# Nanobody design review: a DUF6894 domain-containing protein from Alphaproteobacteria

Target: MPKYFIDVAEGTHFIEDEVGTILPDRESGRQVALQSLSDMIKEDLPTGENQTFIATVRDEQGEESYCAKITLSARSSTPLA

Starting nanobody, numbered sequentially along the chain: QVQLQESGGGLVQPGGSLRLSCAASGRIPDSNLMSWFRQAPGKEREFVATAGWDGSIVFYADSVQGRFTVSRDNAKNTVYLQMNSLKPEDTAVYYCAIKQFNIYEPPEEYWGQGTQVTVSS

The predicted pose of the binder on its target:
């Protein structure tokens, strides 16, 4: 049964998945990465106005099979000081 | 720290049914996968089923597709495995696992101690 590793990044912060997750196929790895990225962002609300979140799926050989990116671009109507 | 407790194993005749439960305790982020694995004597541990956080993602091993159903009760941090049409080859120790995802900490995986399922005449 194949194992997939889901790395996550937020800005310059990177977390490598050294544990992995056993899933039946590549399509399952893709779905898990997308859902987990969405769930993590929802749980850990972004703190900046311009943020990038990346989830990357690697196989046991280290080959990337999927990469998802969510970008927040926001601005405030800020009065000048 | 997360602790997992499996229950519901036992002895059943071929064609019968069992329902396994796995309750997770401790601090559990919403972003997690709860999975069932099994290990028969002399064999490697194999994947059985996985349920994602909100229940929209479920996966099954081919050998159990159509016979087993995984589900979750997130209010209780509990995953279930309904096993129908059981066969002697389903005999194994069944393990529950939880894998957590967090954009601030390395992912962690926790395992239960297992519950025995025996299918025999």
């Amino acid at each position: 049964m194949p194992k997939y590793f889901i790395d996550v990044a937020e800005g310059t912060h990177f977390i490598e998945d050294e544990v992995g997750t056993i899933l039946p196929d590549r399509e399952s790895g893709r779905q898990v990465a997308l859902q987990s990225l969405s769930d993590m962002i929802k749980e850990d609300l972004p703190t900046g106005e311009n943020q990038t979140f990346i989830a990357t799926v690697r196989d046991e050989q280290g080959e990337e099979s999927y990469c998802a990116k969510i970008t927040l671009s926001a601005r405030s109507s800020t009065p000048l000081a | 720290q997360v602790q997992l407790q499996e229950s519901g194993g036992g002895l059943v005749q071929p064609g019968g049914s069992l329902r396994l439960s796995c309750a997770a305790s401790g601090r559990i982020p919403d972003s997690n996968l709860m999975s069932w694995f099994r290990q028969a004597p002399g064999k490697e541990r194999e994947f059985v089923a996985t349920a994602g956080w909100d229940g929209s993602i479920v996966f099954y091993a081919d050998s159990v597709q159509g016979r087993f159903t995984v589900s979750r009760d997130n209010a209780k941090n509990t995953v279930y495995l309904q096993m129908n049409s059981l066969k002697p080859e389903d005999t194994a120790v069944y393990y529950c696992a939880i894998k957590q995802f967090n954009i601030y900490e390395p992912p962690e995986e926790y395992w239960g101690q297992g519950t025995q399922v025996t299918v025999s005449s």

Every structure and binding outcome described here was computed, not measured.

## 1. N102->S, I103->F

Against the starting design, the N102->S, I103->F variant was predicted to bind better, and it became the reference.

In CDR3, I103 had touched target V8, M40 and D44. F103 gave up D44 but added target A9, E10, L37, I41 and F53, with a backbone hydrogen bond to H13. S102 stayed as peripheral as N102. An aromatic ring filling a largely hydrophobic pocket was the likely explanation, though the edits were not separated.

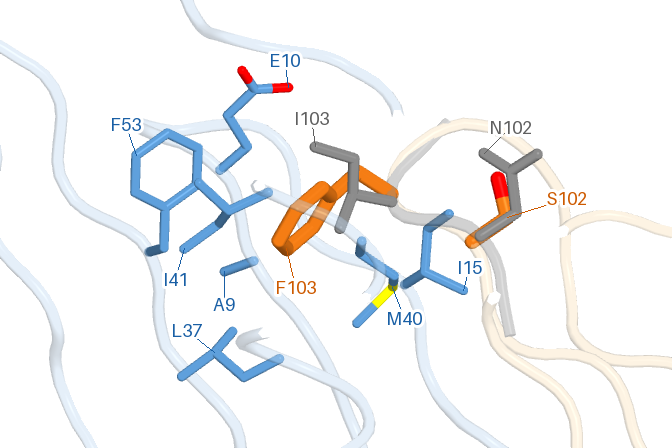
I103->F and N102->S near target L37, M40, I41 and F53, with old side chains gray, new ones orange and target residues blue. In every panel, a dashed line is a polar contact in that particular model; the text goes by what most predictions agree on, which may be fewer bonds.

## 2. P29->L, D30->R

Introducing P29->L and D30->R improved predicted binding, and both edits entered the reference.

In CDR1, D30 had placed a negative charge beside target E43. R30 removed that repulsion, kept the backbone hydrogen bond and reached target D39 and K42. L29 made no lasting contact, so the better charge match probably mattered more.

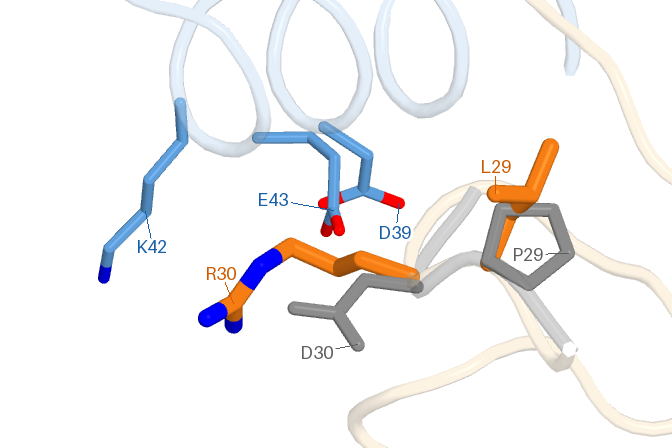
D30->R and P29->L with target D39, K42 and E43.

## 3. S102->I, Y104->E, E109->K

The S102->I, Y104->E, E109->K variant was modelled as binding less strongly than the reference.

I102 gained contacts with target V8 and the helix from S36 to E43. However, E104 lost the tyrosine's hydrogen bonds to target E10 and D44, and K109 left target V19. Those CDR3 losses, with a new carboxylate near acidic residues, may have outweighed the added packing.

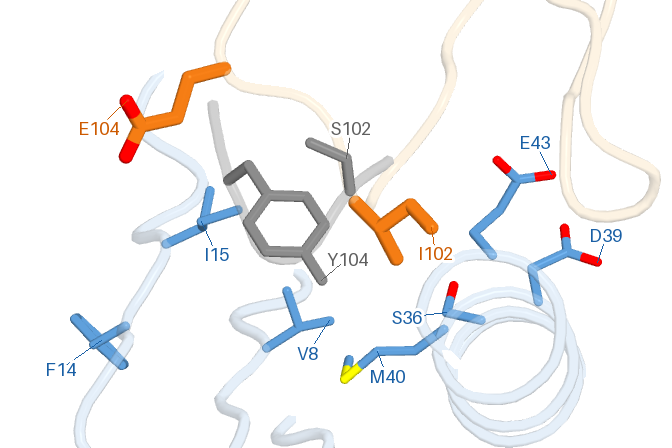
S102->I and Y104->E with target V8, I15, M40 and E43.

## 4. L33->F, S102->A

Variant L33->F, S102->A showed a loss in predicted affinity.

F33 kept the leucine's contact with target V32 and added Q35, while binder I57 lost V32. A102 remained marginal. The larger ring may have crowded its neighbour, but the contacts gave no clear cause.

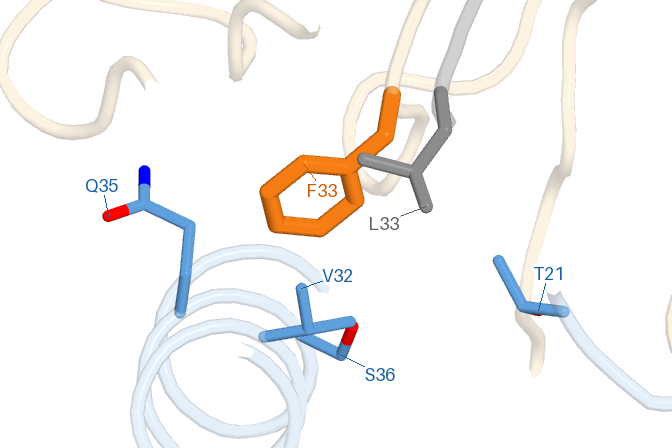
L33->F with target V32, Q35 and S36.

## 5. R30->N, I57->Y

Computed binding strength for R30->N, I57->Y seemed lower than for the reference.

N30 still engaged target E43 but no longer reached D39 or K42. In CDR2, Y57 met the same target residues as isoleucine, V32 and Q35. Losing the arginine's reach and charge was the more apparent cost.

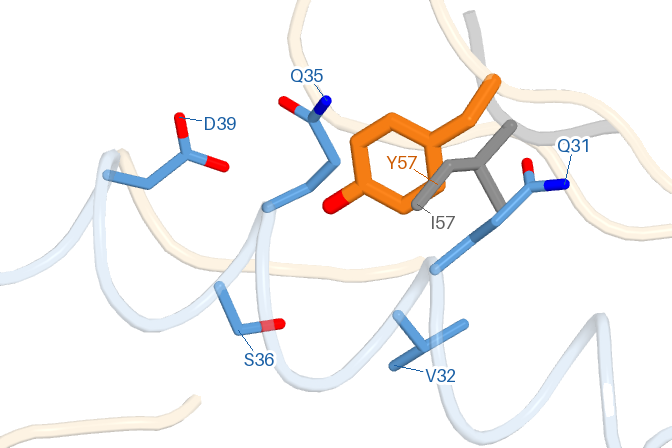
I57->Y with target Q31, V32 and Q35.

## 6. R30->G, S102->R

After R30->G and S102->R, the modelled interface was plausibly far less stable.

G30 retained only the backbone hydrogen bond to target E43. R102 found no firm partner, and binder F103 lost both target V8 and its bond to H13. The bulky arginine may have shifted CDR3 just as CDR1 lost its hold.

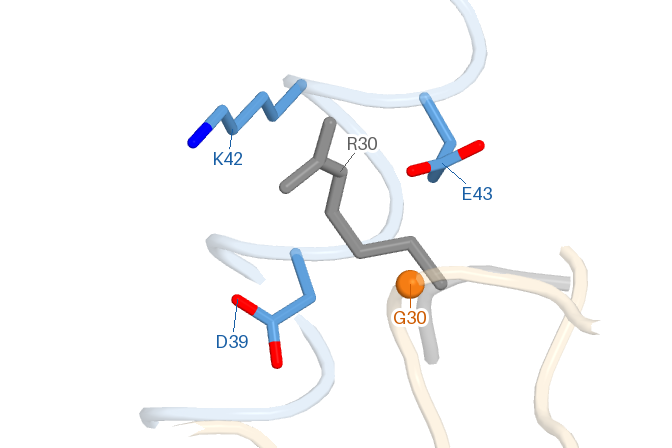
R30->G with target D39, K42 and E43.

## 7. S31->Y, P106->D

The S31->Y, P106->D variant was judged worse than the reference in predicted binding.

S31 had hydrogen-bonded to the backbone of target S36. Y31 bonded to that of D39 instead and spread over M40 and E43, while binder R30 lost D39, K42 and E43. D106, like the proline, only grazed target I15. The tyrosine apparently displaced its neighbour.

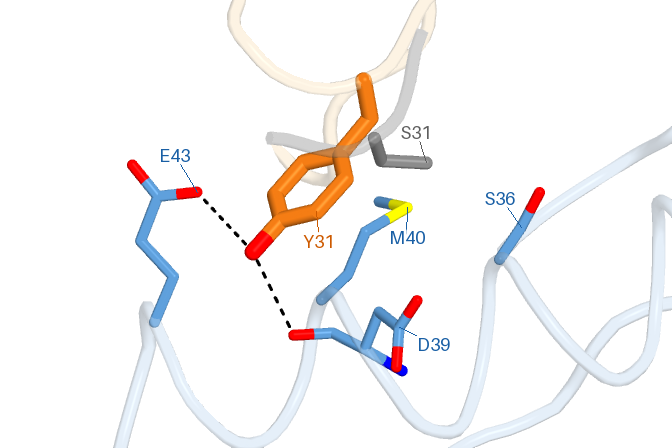
S31->Y with target S36, D39, M40 and E43.

## 8. S31->T, S56->T, F103->W

Making S31->T, S56->T and F103->W brought a decline in predicted binding.

T31 lay against target S36, D39 and M40 without the serine's hydrogen bond, and binder R30 again lost D39 and K42. T56 stayed peripheral in CDR2. W103 bonded to the backbone of target M40 but traded I41 for D44. Either crowding in CDR1 or an altered pocket fit could have been responsible.

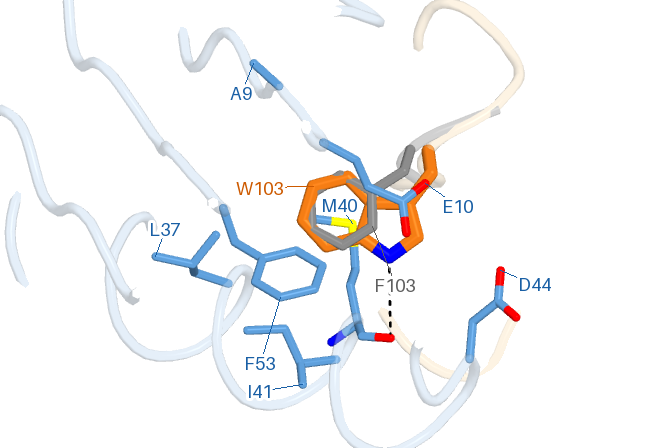
F103->W with target L37, M40, I41, D44 and F53.

## 9. D54->L, F59->S

The D54->L, F59->S variant was expected to bind less strongly than the reference.

Both edits lay in CDR2. L54 lost the aspartate's hydrogen bond to target Q35. F59 had covered target L23, P24, S28 and V32, whereas S59 touched P24 and bonded to S28. That bond probably could not replace the lost hydrophobic cover.

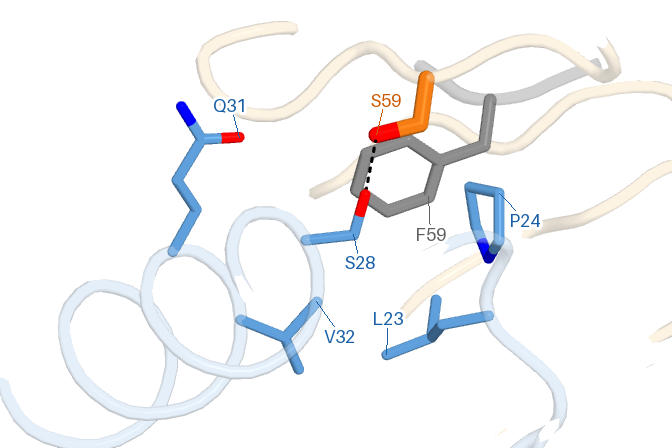
F59->S with target L23, P24, S28 and V32.

## 10. S31->N, D54->N, I57->D

Variant S31->N, D54->N, I57->D came out with lower computed affinity.

N31 kept the bond to target S36 and added contacts, but binder R30 once more lost D39 and K42. N54 left target Q35, and D57 gave up V32, a poor partner for a carboxylate. Any of these could have contributed.

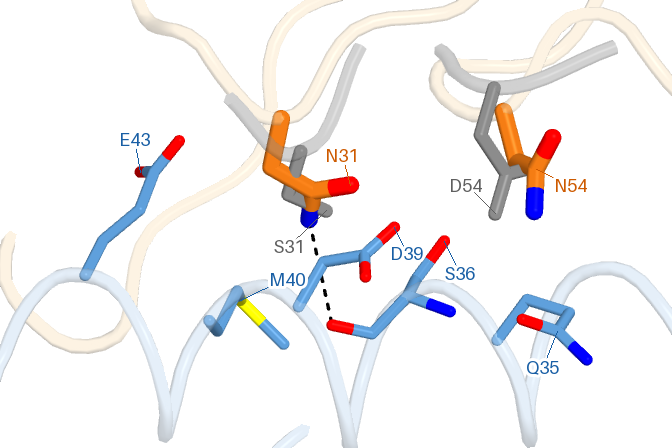
S31->N and D54->N with target Q35, S36, D39 and M40.

## 11. F59->H, F103->V

Predicted binding strength for F59->H, F103->V fell far below that of the reference.

H59 bonded to target S28 but lost L23 and V32. V103 retained only target V8, A9 and E10, apparently too short to reach L37, M40, I41 and F53. Both hydrophobic patches lost cover at once.

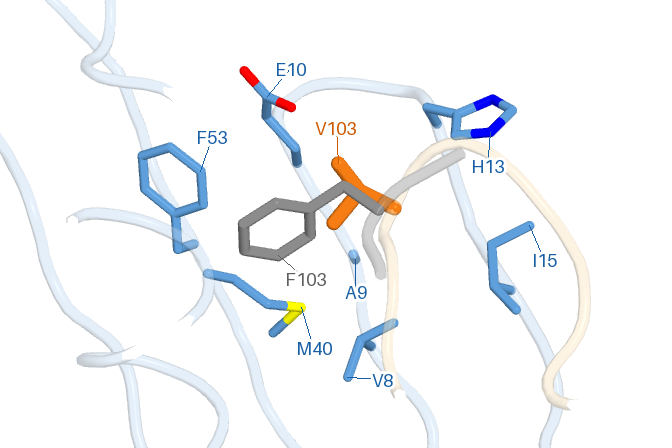
F103->V with target V8, A9, E10, M40 and F53.

## 12. F59->L, Y104->A, P106->G

With F59->L, Y104->A and P106->G, the predicted interface was plausibly less stable.

Although hydrophobic, L59 also missed target L23 and V32, suggesting that size and shape mattered here. A104 lost the hydrogen bonds to target E10 and D44. G106 stayed marginal and may have loosened CDR3.

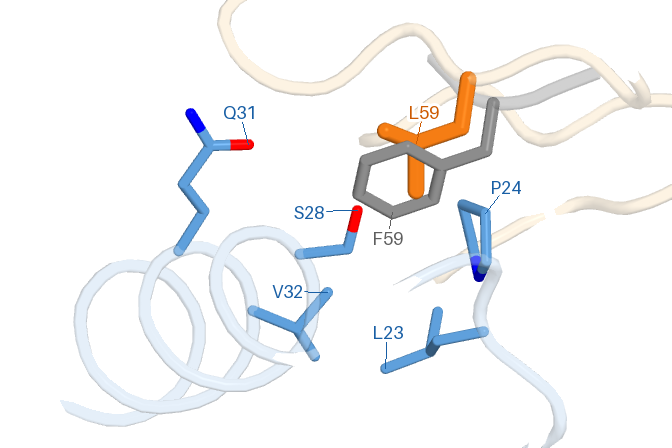
F59->L with target L23, P24, S28 and V32.

## 13. S102->A, E105->V

Set against the reference, the S102->A, E105->V variant was predicted to bind worse.

Both CDR3 positions only brushed the target before and after, near I15, and binder K99 and Y104 even gained contacts. The contacts did not explain this result.

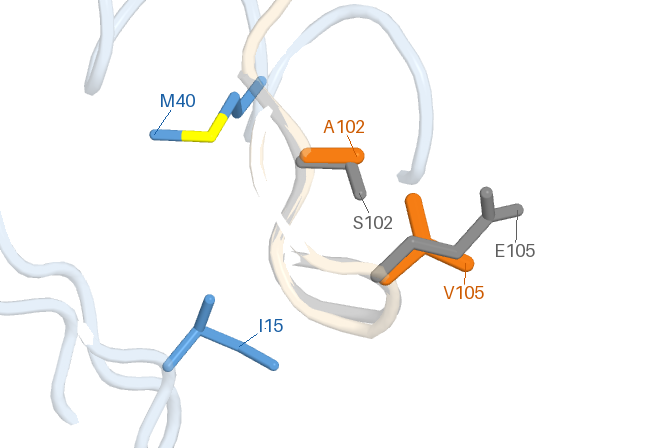
S102->A and E105->V with target I15 and M40.

## 14. S31->H, K99->T

Introducing S31->H and K99->T reduced predicted binding.

H31 behaved like the earlier tyrosine, covering target D39, M40 and E43 while binder R30 lost D39, K42 and its backbone bond. In CDR3, T99 gave up the lysine's salt bridge to target D17 and hydrogen bonds to G20 and T21. Either change could have been costly.

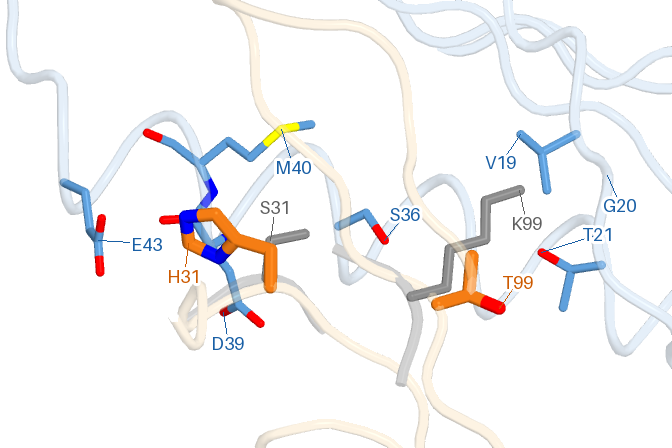
S31->H and K99->T with target G20, T21, D39, M40 and E43.

## 15. S31->A, D54->S, K99->I

The S31->A, D54->S, K99->I variant was modelled as binding more strongly than the reference, and replaced it.

A31 rested against target S36 and D39 without disturbing binder R30. S54 stayed beside target Q35, without the hydrogen bond, and removed a negative charge facing an acidic target. I99 exchanged the lysine's polar bonds for hydrophobic contact with target V19. The salt bridge was thus dispensable in this combination, though no edit could be credited alone.

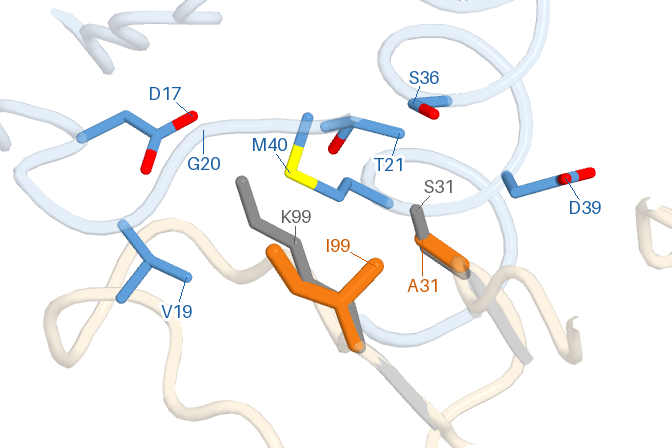
K99->I and S31->A with target D17, V19, S36 and D39.

## 16. F59->Q, F103->R

Variant F59->Q, F103->R showed a large loss in predicted affinity against the new reference.

Q59 bonded to target S28 and Q31 but lost L23 and V32. R103 formed a salt bridge with target E10 while giving up V8, A9, L37 and I41. The new polar bonds seemed poor compensation for nonpolar packing.

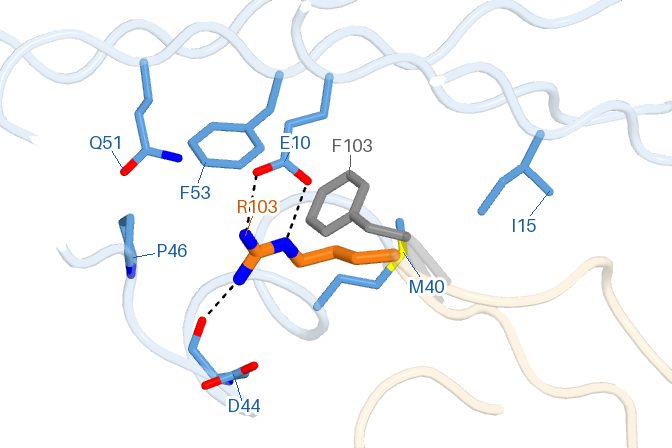
F103->R with target E10, M40, D44 and F53.

## 17. F59->Y, F101->N

Computed binding for F59->Y, F101->N seemed weaker than for the reference.

Y59 preserved the phenylalanine's contacts and added a hydrogen bond to target Q31. In CDR3, N101 kept target M40 but lost I6. That loss was the likelier cause, although a cost from the tyrosine hydroxyl could not be excluded.

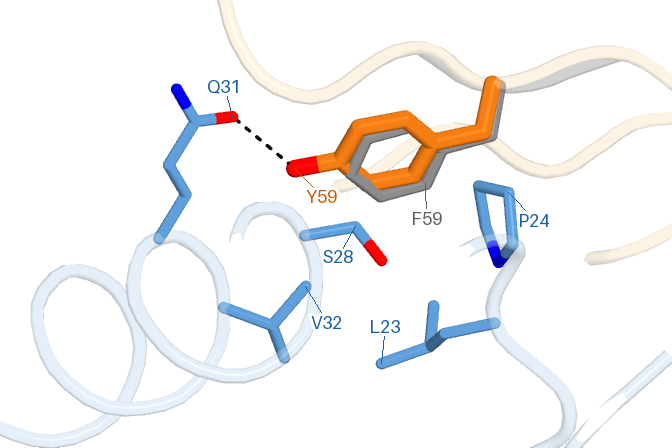
F59->Y with target L23, P24, S28, Q31 and V32.

## 18. F59->K, F103->K

After F59->K and F103->K, the computed interface was plausibly much less stable.

K59 bonded to target Q31 but lost L23 and V32. K103 formed salt bridges with target E10 and D44 and abandoned the hydrophobic residues of the pocket. Complementary charge again appeared unable to replace the rings.

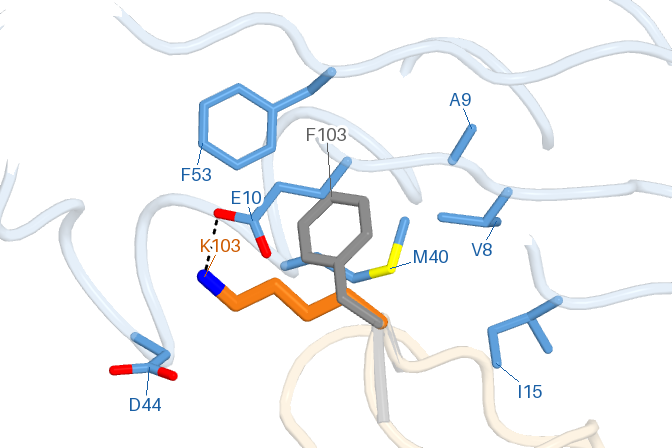
F103->K with target E10, M40, D44 and F53.

## 19. I57->Y, F103->W

The I57->Y, F103->W variant was judged worse than the reference in modelled binding.

Y57 kept target Q35 and exchanged Q31 for V32. W103 again bonded to the backbone of target M40 and lost I41, this time losing the H13 bond too. Tryptophan may have been too large for the pocket, but it was never tested alone.

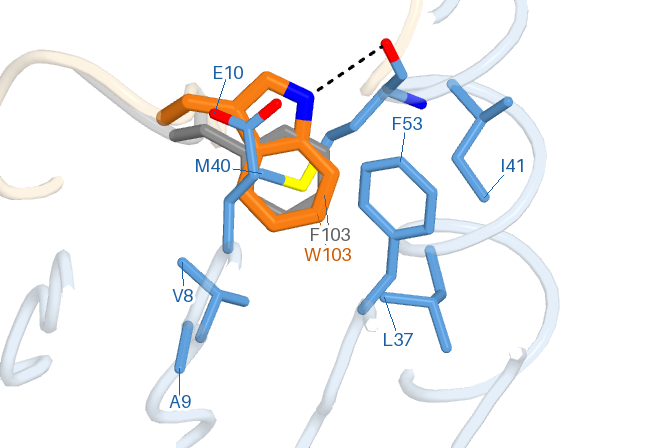
F103->W with target V8, L37, M40, I41 and F53.

## The final design and what the target favors

Variant 15 was the best overall, with a confidently modelled interface and far better predicted binding than the start. It carried P29->L, D30->R, S31->A, D54->S, K99->I, N102->S and I103->F.

Final sequence: QVQLQESGGGLVQPGGSLRLSCAASGRILRANLMSWFRQAPGKEREFVATAGWSGSIVFYADSVQGRFTVSRDNAKNTVYLQMNSLKPEDTAVYYCAIIQFSFYEPPEEYWGQGTQVTVSS

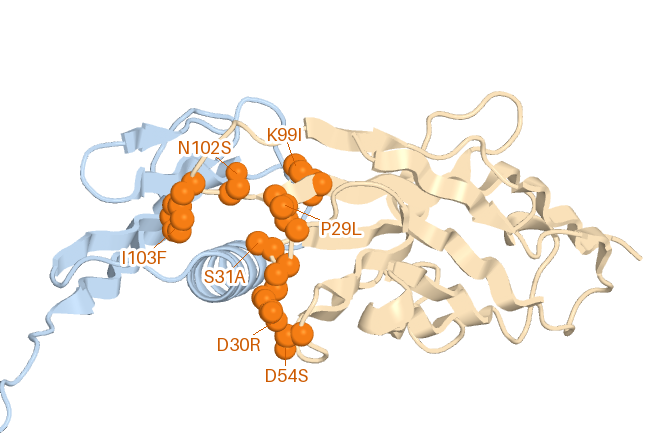
The final complex, with the target pale blue, the binder pale orange and side chains that differ from the start as orange spheres.

The predictions favored phenylalanine at binder 103, in the pocket formed by target V8, L37, M40, I41 and F53, and at binder 59, over target L23, P24 and V32. Variants that put small or polar residues at both positions fared far worse, even with new salt bridges. Binder F101 extended the hydrophobic contact to target I6, while L33 covered target V32 and framework F37 and F47 covered I22.

Along the target helix, the models preferred arginine at binder 30, where it finally formed a salt bridge with target E43, and alanine or serine at 31. Every larger residue tried at 31 coincided with R30 losing target D39 and K42. The best combination also had serine at binder 54 beside target Q35, isoleucine at 99 against target V19 and serine at 102, and it retained I57 and Y104.

Because edits always came in groups, these preferences remained inferences. Together they argued against an acid at binder 30, bulk at 31, and trading aromatic packing at 59 or 103 for polar bonds.